Researcher: A glutamate sits among the hydrophobic side chains of one helix on our target, phosphoenolpyruvate--glycerone phosphotransferase from Thermococcus.

The target sequence is: MKLWEGTDMLSILILSHSPDVAKGVKDICLQMAPENVIIEAIGGTKEGKLGIDAERVVLTLKELIKKSDGVIILGDIGSTILAAKNAIQMCDNPKKVRLVDSPLVEGSIVAAVEAYLGSSLEEVAKKAEEVKFASKL

The starting nanobody is: QVQLVESGGGLVQAGGSLRLSCVVSGSDFTIILPGWYRQAPGKQRELVAAIGFTGSTRYVDSVKGRFTISKDNAKKTVYLQMNSLKPEDTADYFCNLRLTDYGVREVWGQGTQVTVSS

Co-folded model of the target and the binder:
Amino acid sequence: MKLWEGTDMLSILILSHSPDVAKGVKDICLQMAPENVIIEAIGGTKEGKLGIDAERVVLTLKELIKKSDGVIILGDIGSTILAAKNAIQMCDNPKKVRLVDSPLVEGSIVAAVEAYLGSSLEEVAKKAEEVKFASKL
Amino acid sequence: QVQLVESGGGLVQAGGSLRLSCVVSGSDFTIILPGWYRQAPGKQRELVAAIGFTGSTRYVDSVKGRFTISKDNAKKTVYLQMNSLKPEDTADYFCNLRLTDYGVREVWGQGTQVTVSS
């Protein structure tokens, strides 16, 4: 019998007001989870200033939904969260998407590692959200 | 400088058990992603098991139900419990750490040989 192909491939979508922050978080995640997960980062306006390109968020989310079994979204503050919520409303299969309430850097790292290890969409989202309760001191 | 010291390999009869240990020094154990890999003669190195920050694990299909990866944060040690060993498990076993310190992304141990006789 044929085994499942691609059934545990998840995507992580990293959103920040800063293009450099988004890229930096992605770079850390790829070092920890270099395969078996798709990681994309969006930051800054179309002009490259602080903010978010909401249209790019929508288009990227739609693409990731097609490429994977589910999408985890993390954002830093304010308009990145709003852009994520808007993109989820505009996609065809919002059940495949989880917007995670977690610190951007630490939450993204945990999400990427859990996805690399083959955890389900729900388990990845749960573990990433639990980061907000972890002390670093 | 991150260092790995592996132990626990050896010769064992089919159906037997071994426990591999990998002691880690020189890094914050909580920020690393440990794993065990193996390489049989003439074969490519393959992932056997990995364990994440939250305790979630991944195994290659051929060892599921027989091998268990675990870690002890206090002892900074990663374990691989190998039960129901088969001749095809014969290989050099390597501890691997994935980490983000100072541009170093992977550290490998020197390996420990496991030989399973029929």

How do they meet?

Modeller: Every structure and binding outcome here is computed, not measured. Numbering runs sequentially along each chain, without an antibody scheme. That glutamate, Glu114, accepts hydrogen bonds from Thr54 and Ser56 in the binder's CDR2, while neighbouring Phe53 lies against target Met32, Ile109 and Val113. CDR3 covers target Gln31, Met32 and Pro34.

Researcher: Taking that nanobody as the template, what about isoleucine 32 to arginine in CDR1, with arginine 98 to glutamate in CDR3?

Modeller: The predicted effect is strongly negative, with no reliable pose. Binder Ile32 only grazes target Met32, whereas Arg98 rests on Met32 and Pro34. Either new charge could be unwelcome beside these nonpolar residues.

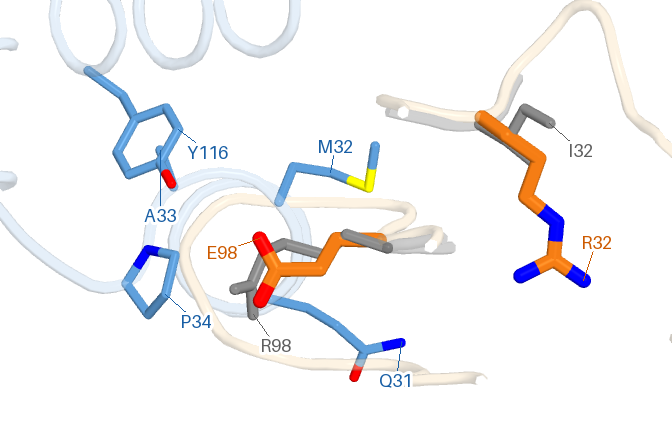
Isoleucine 32 to arginine and arginine 98 to glutamate, overlaid on the template's pose near target Met32 and Pro34, with old side chains gray, new ones orange and target residues blue. The close-ups each come from a single predicted structure, whose polar contacts are dashed; only those that persist from model to model count as bonds in the text.

Researcher: And alanine 50 to leucine with serine 56 to threonine, both in CDR2?

Modeller: This mutant is more likely to bind, by the model, and becomes the template. Ala50 hardly reaches target Leu117, but leucine meets Trp4, Tyr116 and Leu117. Thr56 keeps the hydrogen bond to target Glu114, adds one to Lys127 and leans on Leu117. Both plausibly fill the interface better, though neither is tested alone.

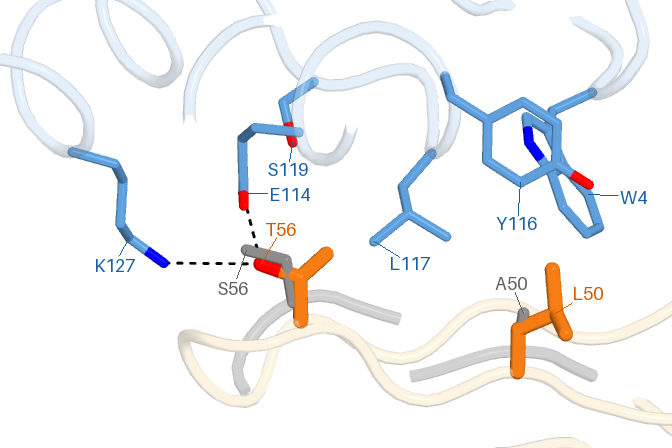
Alanine 50 to leucine and serine 56 to threonine, with target Trp4, Glu114, Tyr116, Leu117 and Lys127.

Researcher: What does tyrosine 59 to asparagine, in CDR2, do?

Modeller: Its predicted effect is positive, so Asn59 joins the template. Both residues merely brush target Trp4, and the contacts leave the gain unexplained.

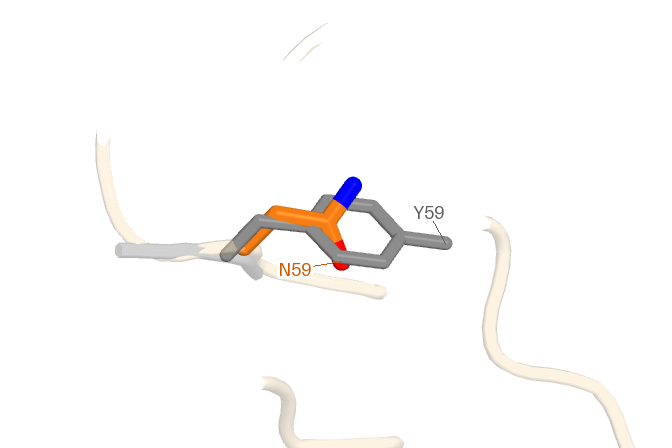
Tyrosine 59 to asparagine, with no target residue near enough to draw.

Researcher: Suppose we combine leucine 50 to alanine with leucine 99 to isoleucine, in CDR3.

Modeller: Binding becomes less likely, by the model. Ala50 retains target Trp4 but gives up Tyr116 and Leu117. Ile99 lacks the backbone hydrogen bond that Leu99 makes to target Gln31, and binder Arg98, Thr100 and Arg105 also let go of Gln31. Either set of losses could be responsible.

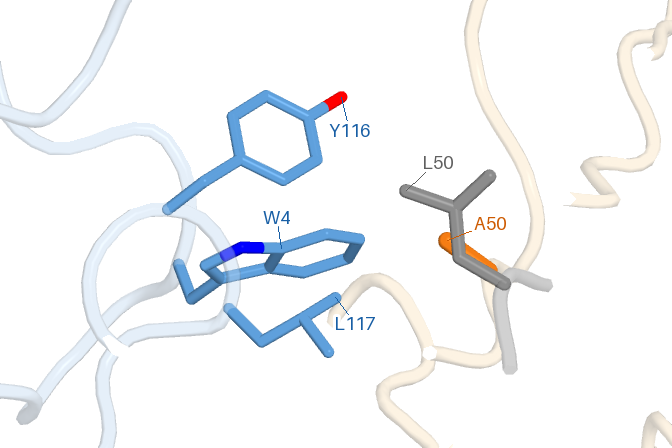
Leucine 50 to alanine, beside target Trp4, Tyr116 and Leu117.

Researcher: How about glycine 52 to phenylalanine in CDR2, plus arginine 98 to leucine?

Modeller: The predicted effect is sharply negative, and the complex has no dependable arrangement. Gly52 lies just off target Val113 and Leu117, perhaps with no room for a ring. Leucine also cannot supply the side-chain hydrogen bond that Arg98 makes to the backbone of target Gln31 in this template.

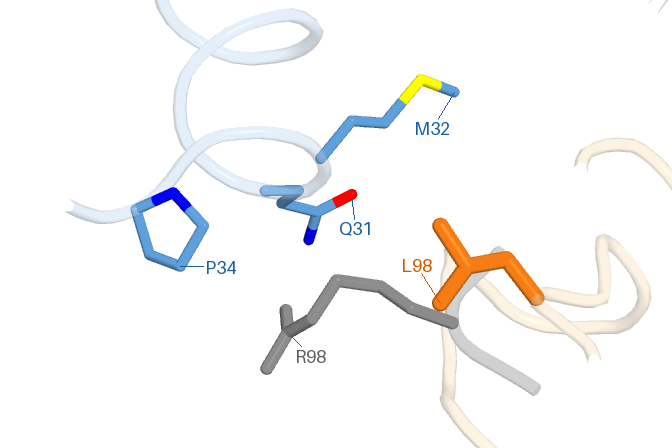
Arginine 98 to leucine, with target Gln31, Met32 and Pro34.

Researcher: What happens with arginine 58 to glutamine in CDR2 and threonine 100 to valine in CDR3?

Modeller: By the model, the mutant is more likely to bind, and both mutations enter the template. Like the arginine, Gln58 touches target Trp4 and hydrogen-bonds to the Leu117 backbone, though it no longer packs against Leu117. Val100 keeps threonine's contacts with target Gln31 and Met32. Replacing a hydroxyl with a methyl may suit the methionine, but the contacts don't settle which mutation helps.

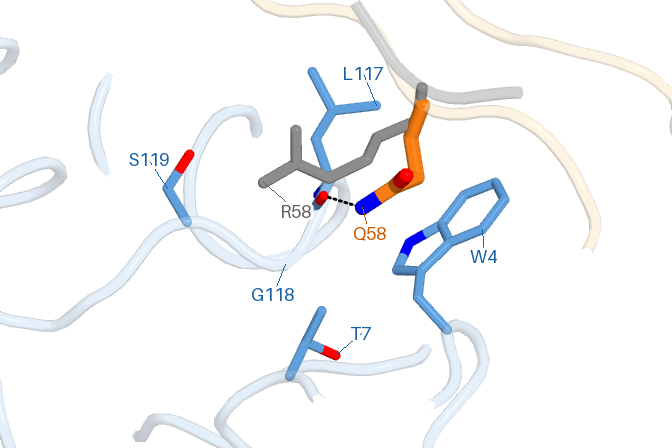
Arginine 58 to glutamine, near target Trp4 and Leu117.

Researcher: And leucine 50 to alanine together with glycine 52 to alanine?

Modeller: That has a negative predicted effect. Position 50 again loses target Tyr116 and Leu117, while Ala52 only skims Val113, Glu114 and Leu117. Both mutants carrying this reversion fall behind, which suggests the leucine's reach matters, although each has a second mutation.

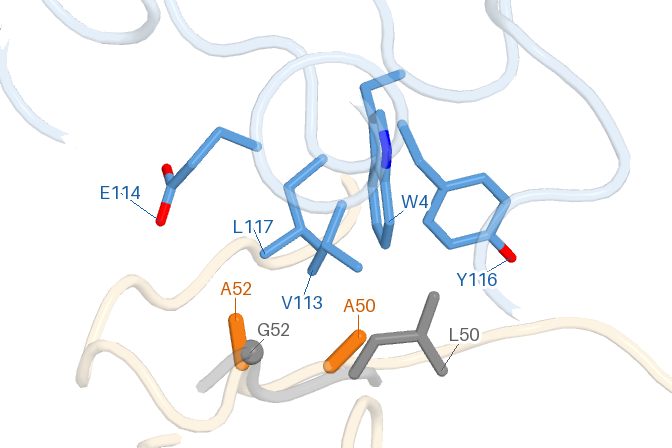
Leucine 50 to alanine and glycine 52 to alanine, with target Trp4, Val113, Tyr116 and Leu117.

Researcher: What about threonine 56 to arginine with arginine 98 to leucine?

Modeller: The mutant is far less likely to bind, by the model, and finds no convincing pose. Arginine might seem a partner for target Glu114, but it is much longer than threonine and brings positive charge near Lys127. Binder Arg98's bond to the Gln31 backbone is sacrificed too, so the cause is ambiguous.

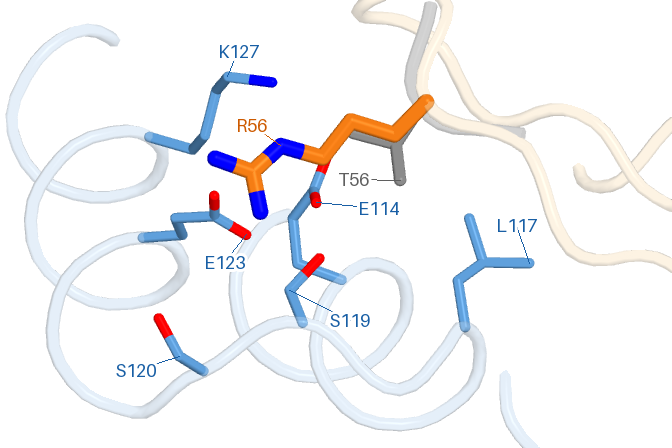
Threonine 56 to arginine, overlaid on the template's pose by target Glu114, Leu117 and Lys127.

Researcher: Take leucine 50 to threonine and glycine 52 to aspartate.

Modeller: The predicted effect is heavily negative, leaving the binder's placement uncertain. Threonine is shorter and more polar than the leucine lying against target Trp4, Tyr116 and Leu117. Aspartate would put a charge beside hydrophobic Val113 and acidic Glu114. Both are plausible liabilities.

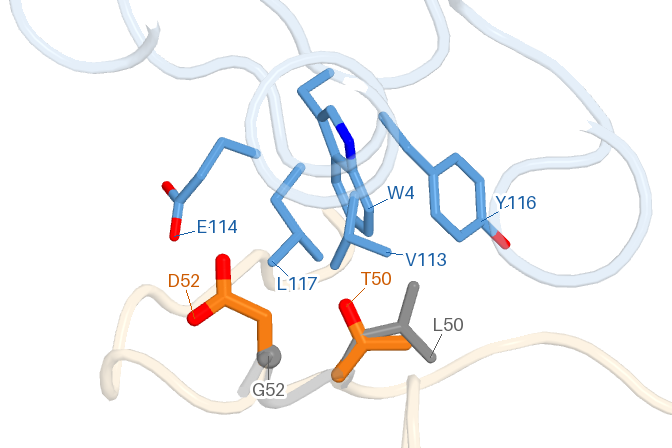
Leucine 50 to threonine and glycine 52 to aspartate, overlaid on the template's pose near target Trp4, Val113, Glu114 and Leu117.

Researcher: How does leucine 33 to tryptophan, in CDR1, fare with asparagine 59 to threonine?

Modeller: It is much less likely to bind, by the model, and no trustworthy complex emerges. Binder Leu33 sits against target Tyr116, where an indole may be too large. Asn59 has little contact to lose, but that position has already mattered on its own, so it cannot be excused.

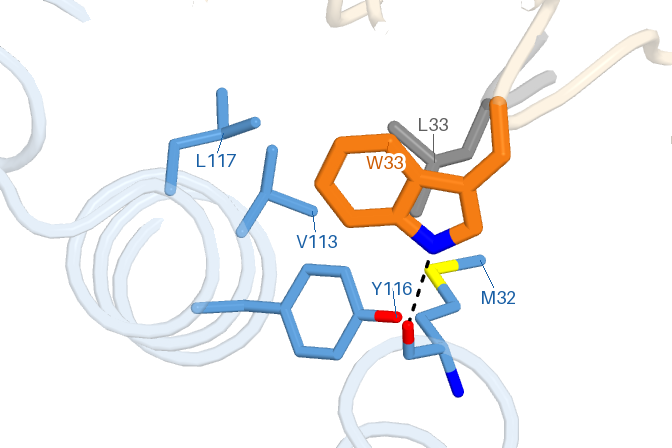
Leucine 33 to tryptophan, among target Met32, Val113, Tyr116 and Leu117.

Researcher: And asparagine 59 to valine with valine 100 to histidine?

Modeller: Here the predicted effect is strongly negative. Val59 stays marginal to target Trp4, and His100 still meets Gln31 and Met32. However, binder Leu99 loses its backbone bond to Gln31, and Arg105 slips off that residue. The ring may displace CDR3, though Val59 could contribute.

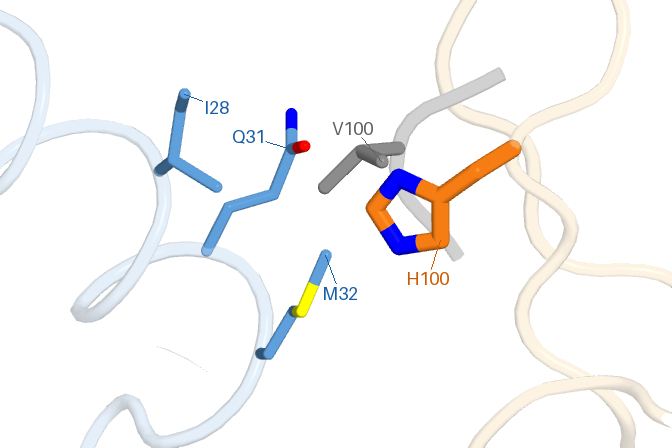
Valine 100 to histidine, with target Ile28, Gln31 and Met32.

Researcher: What does threonine 56 to tryptophan do alone?

Modeller: It makes binding far less likely, by the model, with no credible pose. Thr56 hydrogen-bonds to target Glu114 and Lys127 while nestling against Leu117. Tryptophan removes the hydroxyl and adds considerable bulk, so this spot probably needs a small polar side chain.

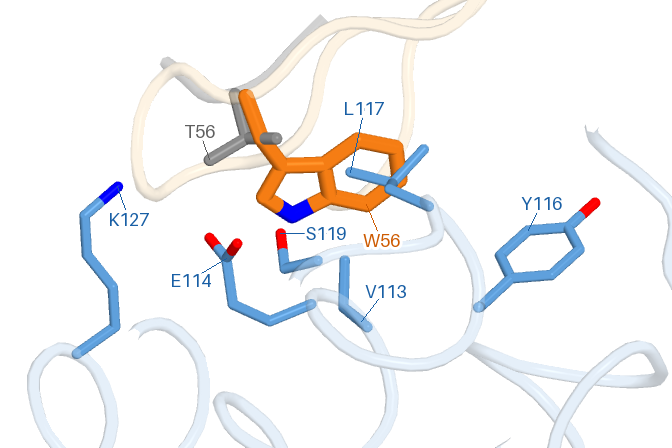
Threonine 56 to tryptophan, overlaid on the template's pose beside target Glu114, Leu117 and Lys127.

Researcher: What about leucine 50 to threonine with threonine 56 to phenylalanine?

Modeller: A large negative effect is predicted, again without a settled pose. Phenylalanine cannot replace the hydrogen bonds to target Glu114 and Lys127, consistent with the tryptophan result. Thr50 probably also covers less of Trp4, Tyr116 and Leu117.

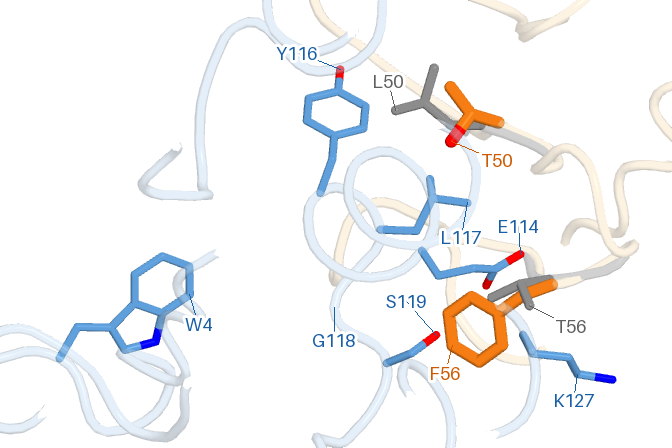
Leucine 50 to threonine and threonine 56 to phenylalanine, with target Trp4, Glu114, Tyr116, Leu117 and Lys127.

Researcher: Consider asparagine 59 to phenylalanine and valine 100 to phenylalanine.

Modeller: That mutant is much less likely to bind, by the model. Phe59 scarcely touches target Trp4. Phe100 keeps Met32 but exchanges Gln31 for Ile28, and binder Arg98 loses its bond to the Gln31 backbone. As with histidine, a ring may disturb CDR3, but both mutants also give up Asn59.

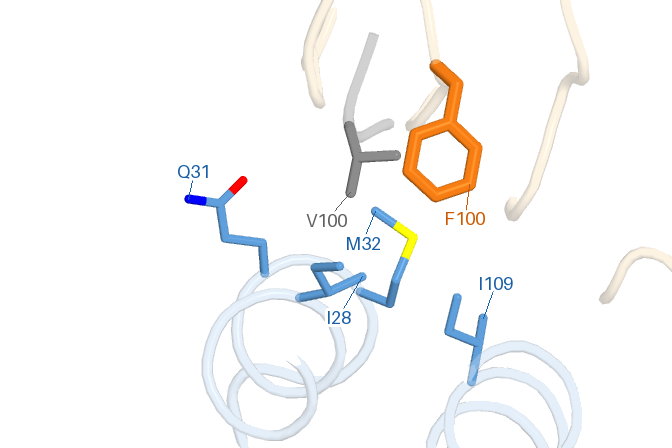
Valine 100 to phenylalanine, near target Ile28, Gln31, Met32 and Ile109.

Researcher: And leucine 50 to methionine with leucine 99 to phenylalanine?

Modeller: The predicted effect is about neutral, so the template stays. Met50 covers the same target residues as leucine: Trp4, Tyr116 and Leu117. Phe99 lacks the backbone bond to target Gln31, but binder Arg98 shifts its hydrogen bond to the Met32 backbone and Thr54 gains one to Lys127. Gains and losses may cancel.

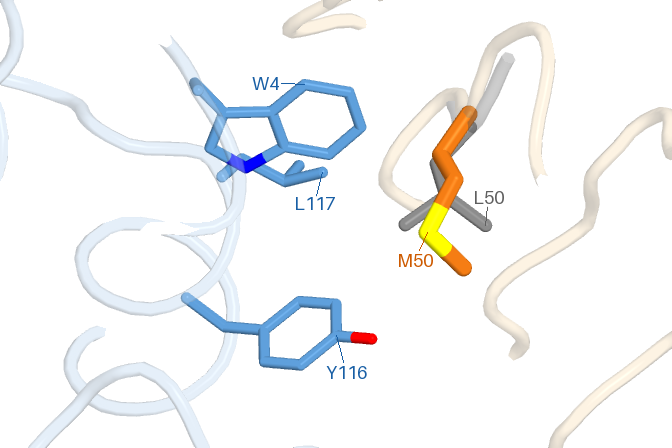
Leucine 50 to methionine, against target Trp4, Tyr116 and Leu117.

Researcher: Which design comes out best overall?

Modeller: The template carrying Leu50, Thr56, Gln58, Asn59 and Val100. By the model, it is far more likely to bind than the starting nanobody, and its interface is predicted with confidence.

Its sequence is: QVQLVESGGGLVQAGGSLRLSCVVSGSDFTIILPGWYRQAPGKQRELVALIGFTGTTQNVDSVKGRFTISKDNAKKTVYLQMNSLKPEDTADYFCNLRLVDYGVREVWGQGTQVTVSS

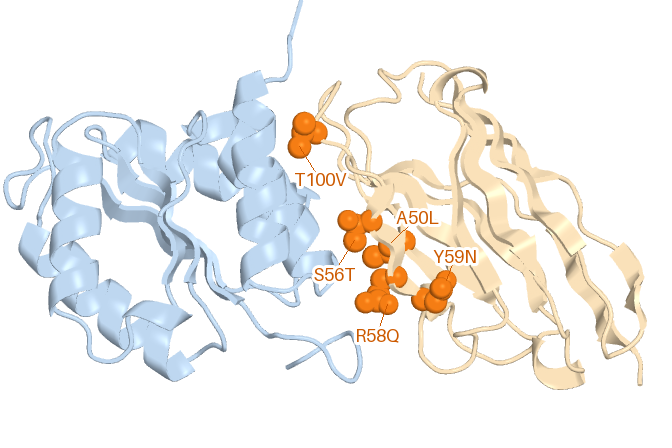
The final complex, with the target pale blue, the binder pale orange and side chains that differ from the start as orange spheres.

Researcher: So what does this target want from a binder?

Modeller: The predictions favor fitted hydrophobic contacts bordered by hydrogen bonds. Binder position 50 suits leucine, or apparently methionine, against target Trp4, Tyr116 and Leu117. Binder Leu33 adds contact with Tyr116, and Phe53 covers Ile109, Val110 and Val113. Target Glu114 is served by small hydroxyl side chains at binder positions 54 and 56, with Thr56 also reaching Lys127.

In CDR3, the predictions favor keeping Arg98 and a compact Val100 against target Gln31 and Met32. Gln58, bonded to the target's Leu117 backbone, is also part of the preferred design, as is Asn59, for reasons the contacts don't reveal. Framework Asp61 remains close to the like charge of target Glu5, an untested concern.

The clearest thing to avoid is bulk at binder position 56. With less certainty, because those mutations come in pairs, the predictions also disfavor shortening residue 50, replacing Gly52 or Arg98, and placing rings at 33 or 100.